The target is a DUF2288 domain-containing protein from Gammaproteobacteria.

Target sequence: MNDEERTLRARLNAETGKLEWPEVERHFARGAVVKVSASLDLVEVAARMAGDDVAAIRGWMEAGTLCRASDDDARIWGARRPLFWAVVAAPWLLVQEIEYSDAP

Starting nanobody, numbered sequentially along the chain: QVQLQESGGGLVQAGGSLRLSCAASGITFSDNALAWYRQTPGKQRERIAIILDEEIITYVDSVKGRFTISRDDAKNTMYLQMNSLIPEDTAVYYCNLISMLTTSFDKFWGRGTQVTVSS

Predicted complex (target, then binder):
Amino acid sequence: MNDEERTLRARLNAETGKLEWPEVERHFARGAVVKVSASLDLVEVAARMAGDDVAAIRGWMEAGTLCRASDDDARIWGARRPLFWAVVAAPWLLVQEIEYSDAP
Amino acid sequence: QVQLQESGGGLVQAGGSLRLSCAASGITFSDNALAWYRQTPGKQRERIAIILDEEIITYVDSVKGRFTISRDDAKNTMYLQMNSLIPEDTAVYYCNLISMLTTSFDKFWGRGTQVTVSS
Repeated sequence: MNDEERTLRARLNAETGKLEWPEVERHFARGAVVKVSASLDLVEVAARMAGDDVAAIRGWMEAGTLCRASDDDARIWGARRPLFWAVVAAPWLLVQEIEYSDAP
Repeated sequence: QVQLQESGGGLVQAGGSLRLSCAASGITFSDNALAWYRQTPGKQRERIAIILDEEIITYVDSVKGRFTISRDDAKNTMYLQMNSLIPEDTAVYYCNLISMLTTSFDKFWGRGTQVTVSS
């Protein structure tokens, strides 16, 4: 990873914040929400999207680990109200549910 | 088929103004994100402005306060008003549409229009 990529990742990491569903919903309404699987590094995905790394993005889509948020996602999120890690890679808002599971 | 076409480029003296336009066929601007890029020879394209809707507009620092991006979705046209031009603004300017209505993250590009700012 070169210095430019490291700098971008540091900036995106610093810009990553916690959001609740009502804030994410605003972005969902304009079609901007991208769901990122817990198995992926959110900052890496954001950096690759900002850098237009088509091959990386396609690979994640084919694996089912990156996709546009669906109407079903929005319905479930509206009911469950999870907290998200979120970062902007304009025009997209990338979101990853924070998993604070205590489930048995 | 999707086509984007820039117009309004040309030669202008430093301190002057230009207004670029981008018109599209085969796709609507409504509900899609739009951007302007520029490129100088030997360098990568740089996104200088992006407009998601009238409330969400971002500029790079080098053009803030001098350039204004806008959109007229009824006319399927995007604009870039460029004021207080300096020679460093000399570049080919590209219209860009990021599709937000499909699930594949598609982007579409115009052919570019040359802007030359003379000292």

All structures and effects on binding described here are computed, and none has been tested by experiment.

The first mutant changes the binder by F105M. In the starting design, which serves as the template, Phe105 of CDR3 lies against the target's Val34, Met49, Ile57, Met61, Arg68 and Trp92. What follows for predicted binding is severe impairment. The mutant cannot be placed reliably on the target, so its contacts are unknown. Methionine is hydrophobic too, but its thin, flexible chain is probably a poor substitute for a broad, rigid ring on this largely nonpolar patch.

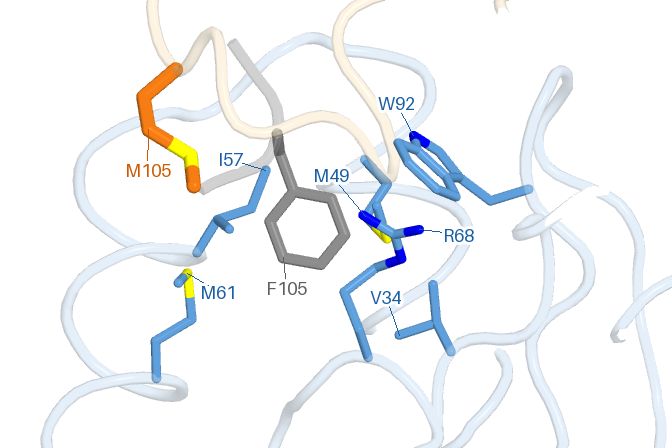
F105M laid onto the template's pose, with the old side chain gray, the new one orange, and target residues including Met49, Met61 and Trp92 blue. These views use one predicted model apiece and draw its polar contacts as dashes; the text counts only contacts that most of the models share.

F105W puts a larger ring in place of the same phenylalanine. Relative to the template, it makes the modeled interaction neither stronger nor weaker. The binder shifts, leaving Trp105 against the target's helical Val54, Ile57 and Met61, with a backbone hydrogen bond to Arg58. Among other exchanges, binder Tyr37 gains a hydrogen bond to target Asp52, while binder Arg47 loses its bond to the backbone of target Ala90. Gains and losses seem to cancel, and Phe105 stays.

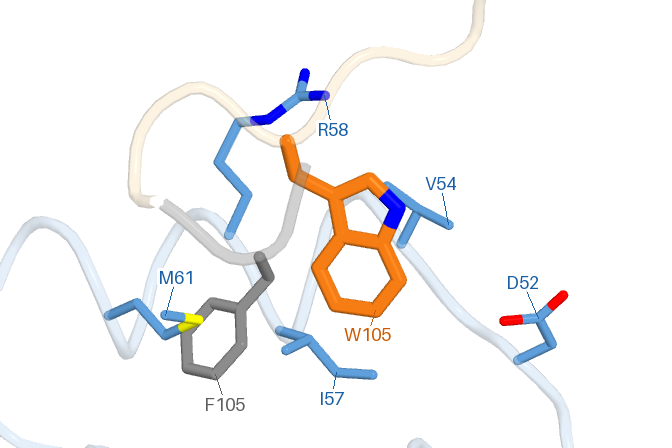
F105W with the template laid onto the new pose, beside target Asp52, Val54, Ile57, Arg58 and Met61.

F105N replaces the ring that rests on the target's nonpolar patch with a short amide. In this model, the mutation appears to leave the binder far worse at binding. No dependable pose emerges. Asparagine would cover much less surface, and its polar group would probably find few partners to make up for lost water.

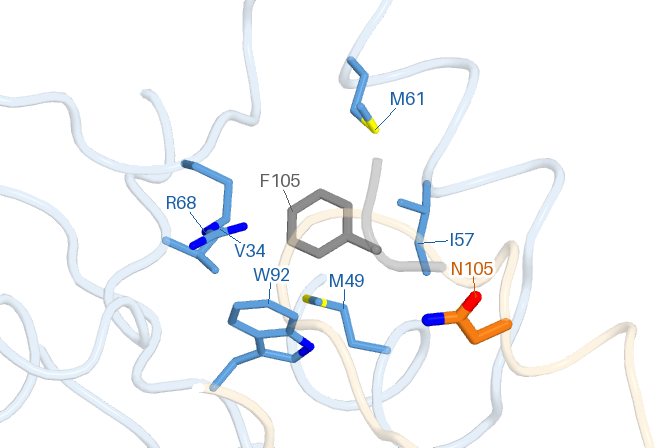
F105N laid onto the template's pose, among target residues including Val34, Ile57 and Trp92.

T102W alters a CDR3 threonine that shares a backbone hydrogen bond with target Arg68. Should this mutation be made, recognition of the target is expected to deteriorate sharply. The mutant's position on the target is uncertain. A backbone bond needs no particular side chain, so the bulky indole may instead crowd the loop or change its shape.

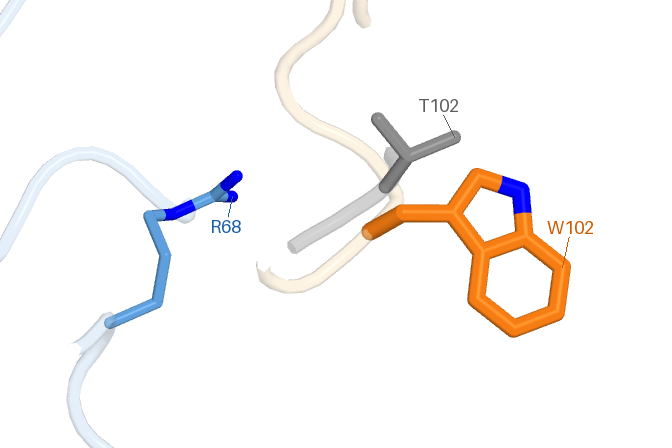
T102W shown with target Arg68.

F105T puts a small, branched alcohol where the binder's phenylalanine meets target Met49, Met61, Trp92 and their neighbors. Next to the template, this mutant is predicted to bind far worse. It too lacks a trustworthy pose. Taken with methionine, asparagine and tryptophan, the result suggests that the position needs an aromatic ring.

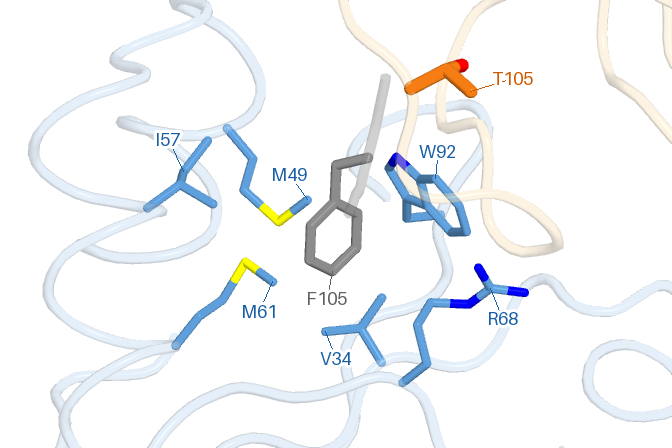
F105T laid onto the template's pose, near target residues including Met49, Met61 and Arg68.

The binder is next changed by S99N, at a CDR3 serine that only grazes target Trp92. The computed result is essentially no net effect on binding. Asn99 is just as marginal, although binder Phe105 loses contact with target Ile57. Neither small polar side chain seems to contribute much, and the template keeps serine.

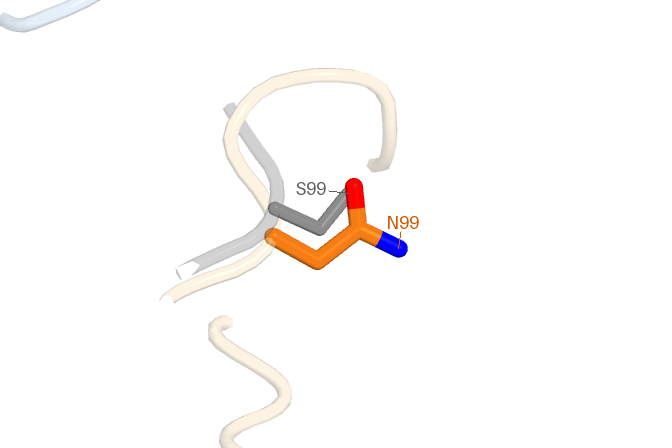
S99N, with no target residue near enough to be drawn.

L52G removes a CDR2 side chain that rests on target Pro91. Relative to the template, it makes the predicted interaction weaker. Gly52 has no consistent contact with the target, and binder Phe105 again parts from target Ile57. Leucine probably supplies useful nonpolar cover for the proline ring, and glycine may also loosen the loop.

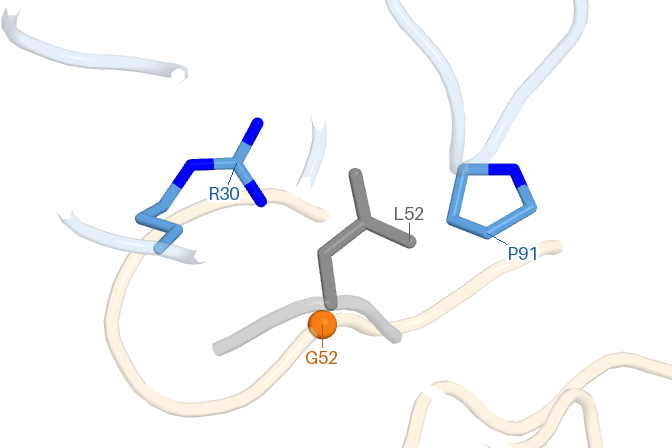
L52G shown with target Arg30 and Pro91.

I98K and F105M come together in CDR3, where Ile98 touches target Pro91 and Trp92 and Phe105 covers the patch around target Met49 and Met61. In this model, the pair appears to leave the binder much worse at binding. There is no reliable complex to inspect. A charge beside two nonpolar rings could be costly, but F105M is already very damaging alone, so the lysine's share is unknown.

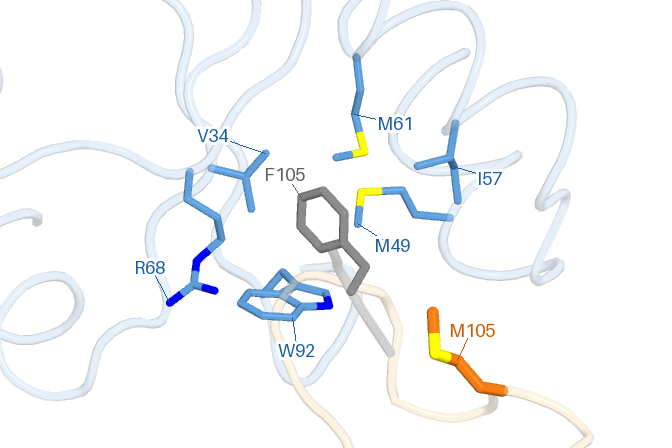
F105M from the double mutant, laid onto the template's pose near target residues including Val34, Met61 and Trp92.

S104G trims a CDR3 serine that just brushes target Met61. With this mutation, recognition of the target is expected to improve greatly. Gly104 still only brushes Met61, but the whole binder resettles. Its Asp31 gains a backbone hydrogen bond to target Arg68, its Ala33 moves from target Pro91 to Trp92, and its Leu52 reaches target Ala32. Binder Ile98 draws back from target Pro91 and Trp92. Glycine allows backbone angles that serine disfavors, which may let CDR3 seat more comfortably. This mutant becomes the template.

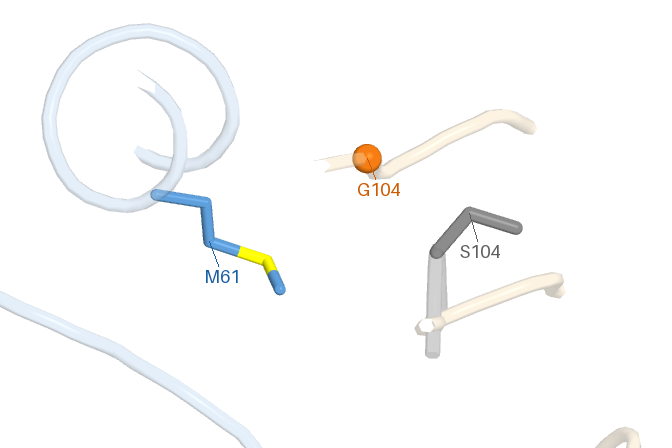
S104G shown with target Met61.

I98G removes the CDR3 isoleucine, which now has only a glancing contact with target Trp92. Next to the new template, the mutant binds far worse in the prediction. No credible pose is found, and so faint a contact does not explain so large a loss. Ile98 may brace the loop from within.

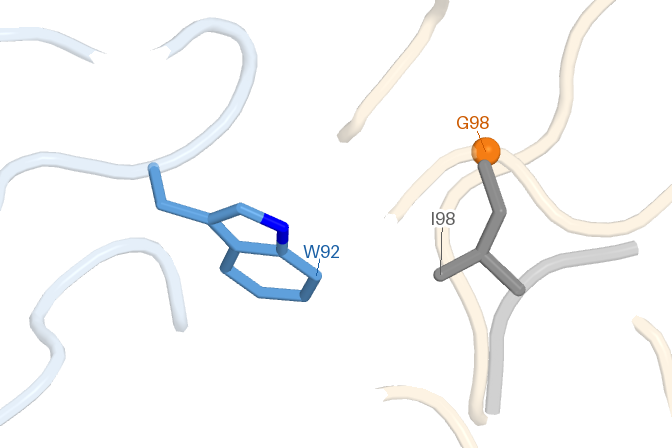
I98G laid onto the template's pose, beside target Trp92.

The binder is changed by L52Y and L101M together. Leu52 in CDR2 lies against target Ala32, Pro91 and Trp92, while Leu101 in CDR3 skims target Met61 and Arg68. What follows for modeled binding is heavy impairment. Tyr52 keeps contact with target Pro91 and Trp92 and hydrogen bonds to Arg68 and the backbones of Arg30 and Gly31, while Met101 only skims target Met61. However, binder Ala33, Asp53 and Thr58 lose their packing against target Trp92, Arg30 and Ala90, respectively. The larger ring may wedge its neighbors away, though the two mutations cannot be judged separately.

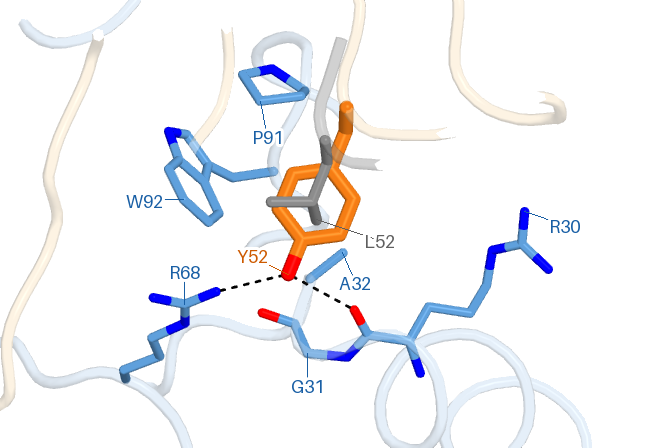
L52Y shown with target Arg30, Gly31, Ala32, Arg68, Pro91 and Trp92.

D53Y replaces a CDR2 aspartate that lies against target Arg30 and forms a salt bridge with it. Relative to the template, it makes the computed interaction far weaker. Tyr53 touches target Arg30 and Gly31 and hydrogen bonds to Arg68, but the salt bridge is gone. Binder Ala33 also loses target Trp92, and binder Phe105 loses target Met61. These distant losses suggest that the bulky ring disturbs the fit well beyond its own site.

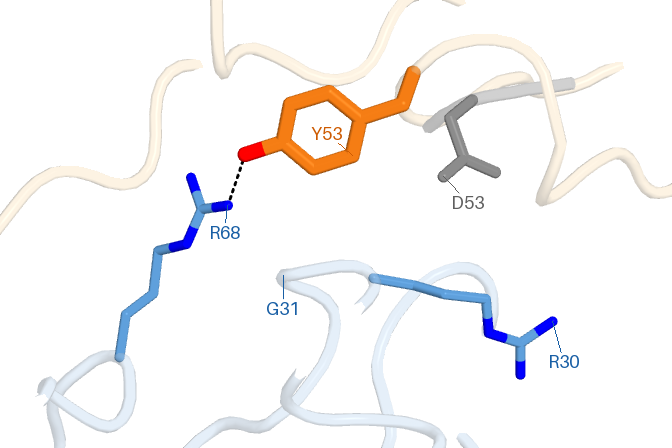
D53Y shown with target Arg30, Gly31 and Arg68.

M100V shortens a CDR3 methionine that now reaches target Val34, Met49, Met61 and Trp92, much of the patch first held by binder Phe105, and has a backbone hydrogen bond to target Arg68. In this model, the mutation appears to leave the binder far worse at binding. The complex cannot be modeled with confidence. Valine is probably too short to fill the site, and its branching may constrain the backbone.

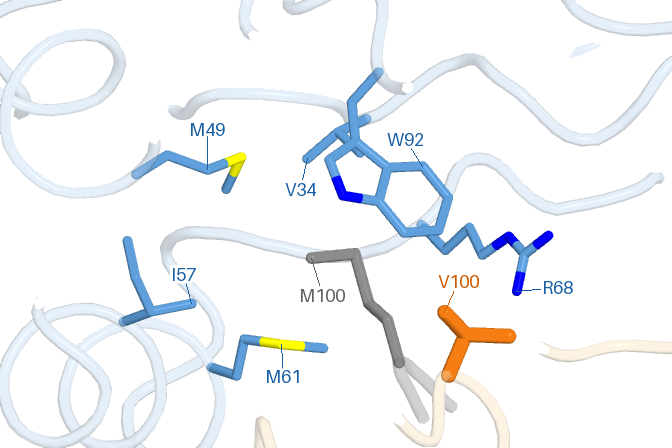
M100V laid onto the template's pose, among target residues including Val34, Met49, Met61 and Trp92.

T103G and K107F are paired in CDR3. Thr103 is in faint contact with target Met61 and Glu62, while Lys107 lies along target Asp52 and Val54 and forms a salt bridge with that aspartate. Should both mutations be made, recognition is predicted to improve. Gly103 just reaches target Glu62, and Phe107 rests on target Asp52 and Val54 without the salt bridge. The ring may cover the valine better, or the glycine may relax the loop, but neither is tested alone. Both enter the template.

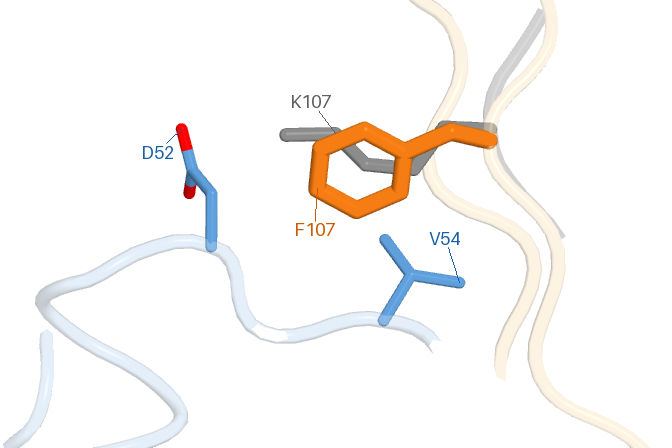
K107F shown with target Asp52 and Val54.

F105Y adds a hydroxyl to the binder's Phe105, which by now lies along the target helix at Val54, Ile57, Arg58 and Met61, with a backbone hydrogen bond to Arg58. Next to the template, this mutant is predicted to bind better. Tyr105 has the same partners, so the contacts do not explain the gain. Possibly the hydroxyl suits a partly exposed site while the ring preserves the packing. F105Y is carried forward.

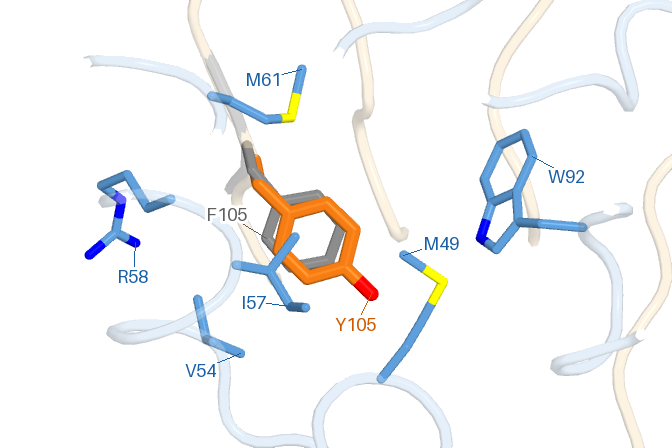
F105Y shown with target residues including Val54, Ile57, Arg58 and Met61.

The binder is changed by I56L and Y105M. Ile56 in CDR2 touches target Arg30 and Pro91, and Tyr105 lines the target helix from Val54 to Met61. The predicted consequence is a large impairment of binding. Leu56 keeps only target Arg30. Met105 retains target Ile57, Met61 and the backbone bond to Arg58, but no longer lies against Val54 or Arg58. Binder Met100 and Phe107 also lose packing with target Arg68 and Asp52, respectively. Losing the ring is a plausible cause, given F105M, but I56L may contribute.

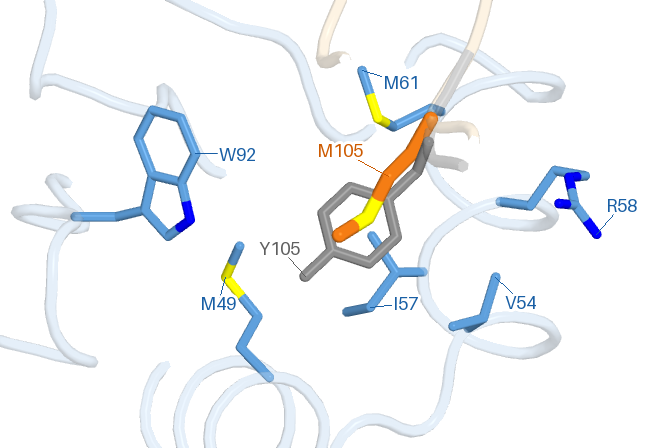
Y105M shown with target Met49, Val54, Ile57, Arg58, Met61 and Trp92.

M100F places a ring where the binder's methionine contacts target Val34, Met61, Arg68 and Trp92. Relative to the template, the modeled interaction is about as strong as before. Phe100 keeps those partners and the backbone hydrogen bond to target Arg68, and adds Met49, Leu66 and Cys67, while binder Tyr105 loses its packing against target Arg58. The site seems to accept either large nonpolar side chain, with no clear reward for the extra contacts. Met100 stays.

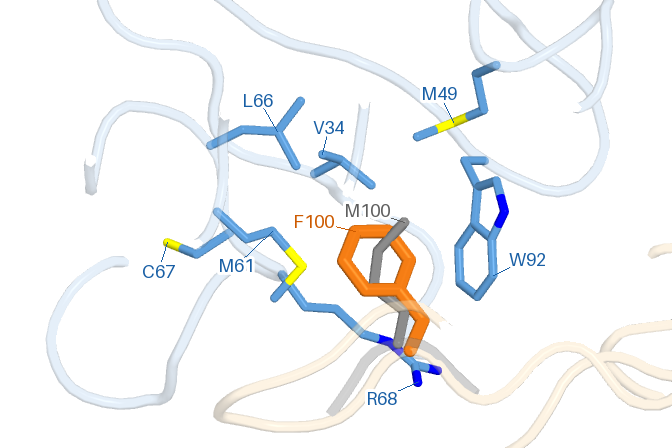
M100F shown with target residues including Val34, Met49, Leu66, Cys67 and Trp92.

D53Q puts a neutral amide in place of the CDR2 aspartate that forms a salt bridge with target Arg30. In this model, it appears to leave the binder no better or worse at binding. Gln53 rests against that arginine without the charge pair. The salt bridge therefore looks dispensable, which points to bulk as the likelier trouble with D53Y, although that mutant has an earlier template. Asp53 is retained.

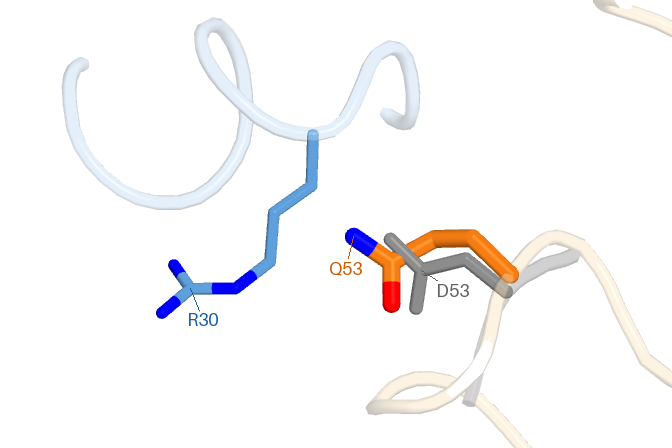
D53Q shown with target Arg30.

The best design overall carries T103G, S104G, F105Y and K107F. It is predicted to bind far better than the starting nanobody, with a confidently modeled interface.

Final sequence: QVQLQESGGGLVQAGGSLRLSCAASGITFSDNALAWYRQTPGKQRERIAIILDEEIITYVDSVKGRFTISRDDAKNTMYLQMNSLIPEDTAVYYCNLISMLTGGYDFFWGRGTQVTVSS

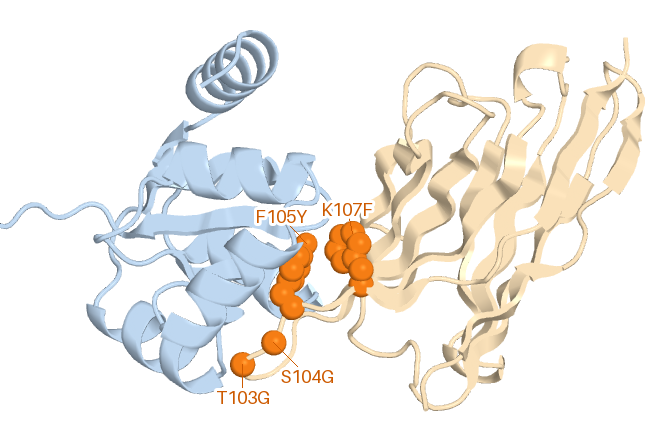
The whole final complex, with the target pale blue, the binder pale orange, and the side chains that differ from the start as orange spheres.

Against this target, the predictions favor a CDR3 that presents large, mostly nonpolar side chains. Binder position 100 suits methionine or phenylalanine, reaching target Val34, Met61 and Trp92 while holding a backbone hydrogen bond to Arg68. Position 105 calls for an aromatic ring against the target helix from Val54 to Met61, with tyrosine preferred to phenylalanine. Glycine at 104 gives the largest predicted gain, and Gly103 and Phe107 are favored as a pair. Alongside them, binder Asp106 forms a salt bridge with target Arg58, and framework Tyr37 hydrogen bonds to target Asp52.

The predictions also favor keeping the close fit around target Ala90, Pro91 and Trp92, supplied by binder Ala33, Ile50, Leu52, Ile56 and Thr58, with a hydrogen bond from Arg47. Binder Asp53 and Glu55 pair with target Arg30, though glutamine serves about as well at 53. The changes to avoid, on this modeled evidence, are a nonaromatic residue at binder position 105, a short one at 100, glycine at 52 or 98, and a bulky ring at 53, 102 or possibly 52, even where that ring adds hydrogen bonds.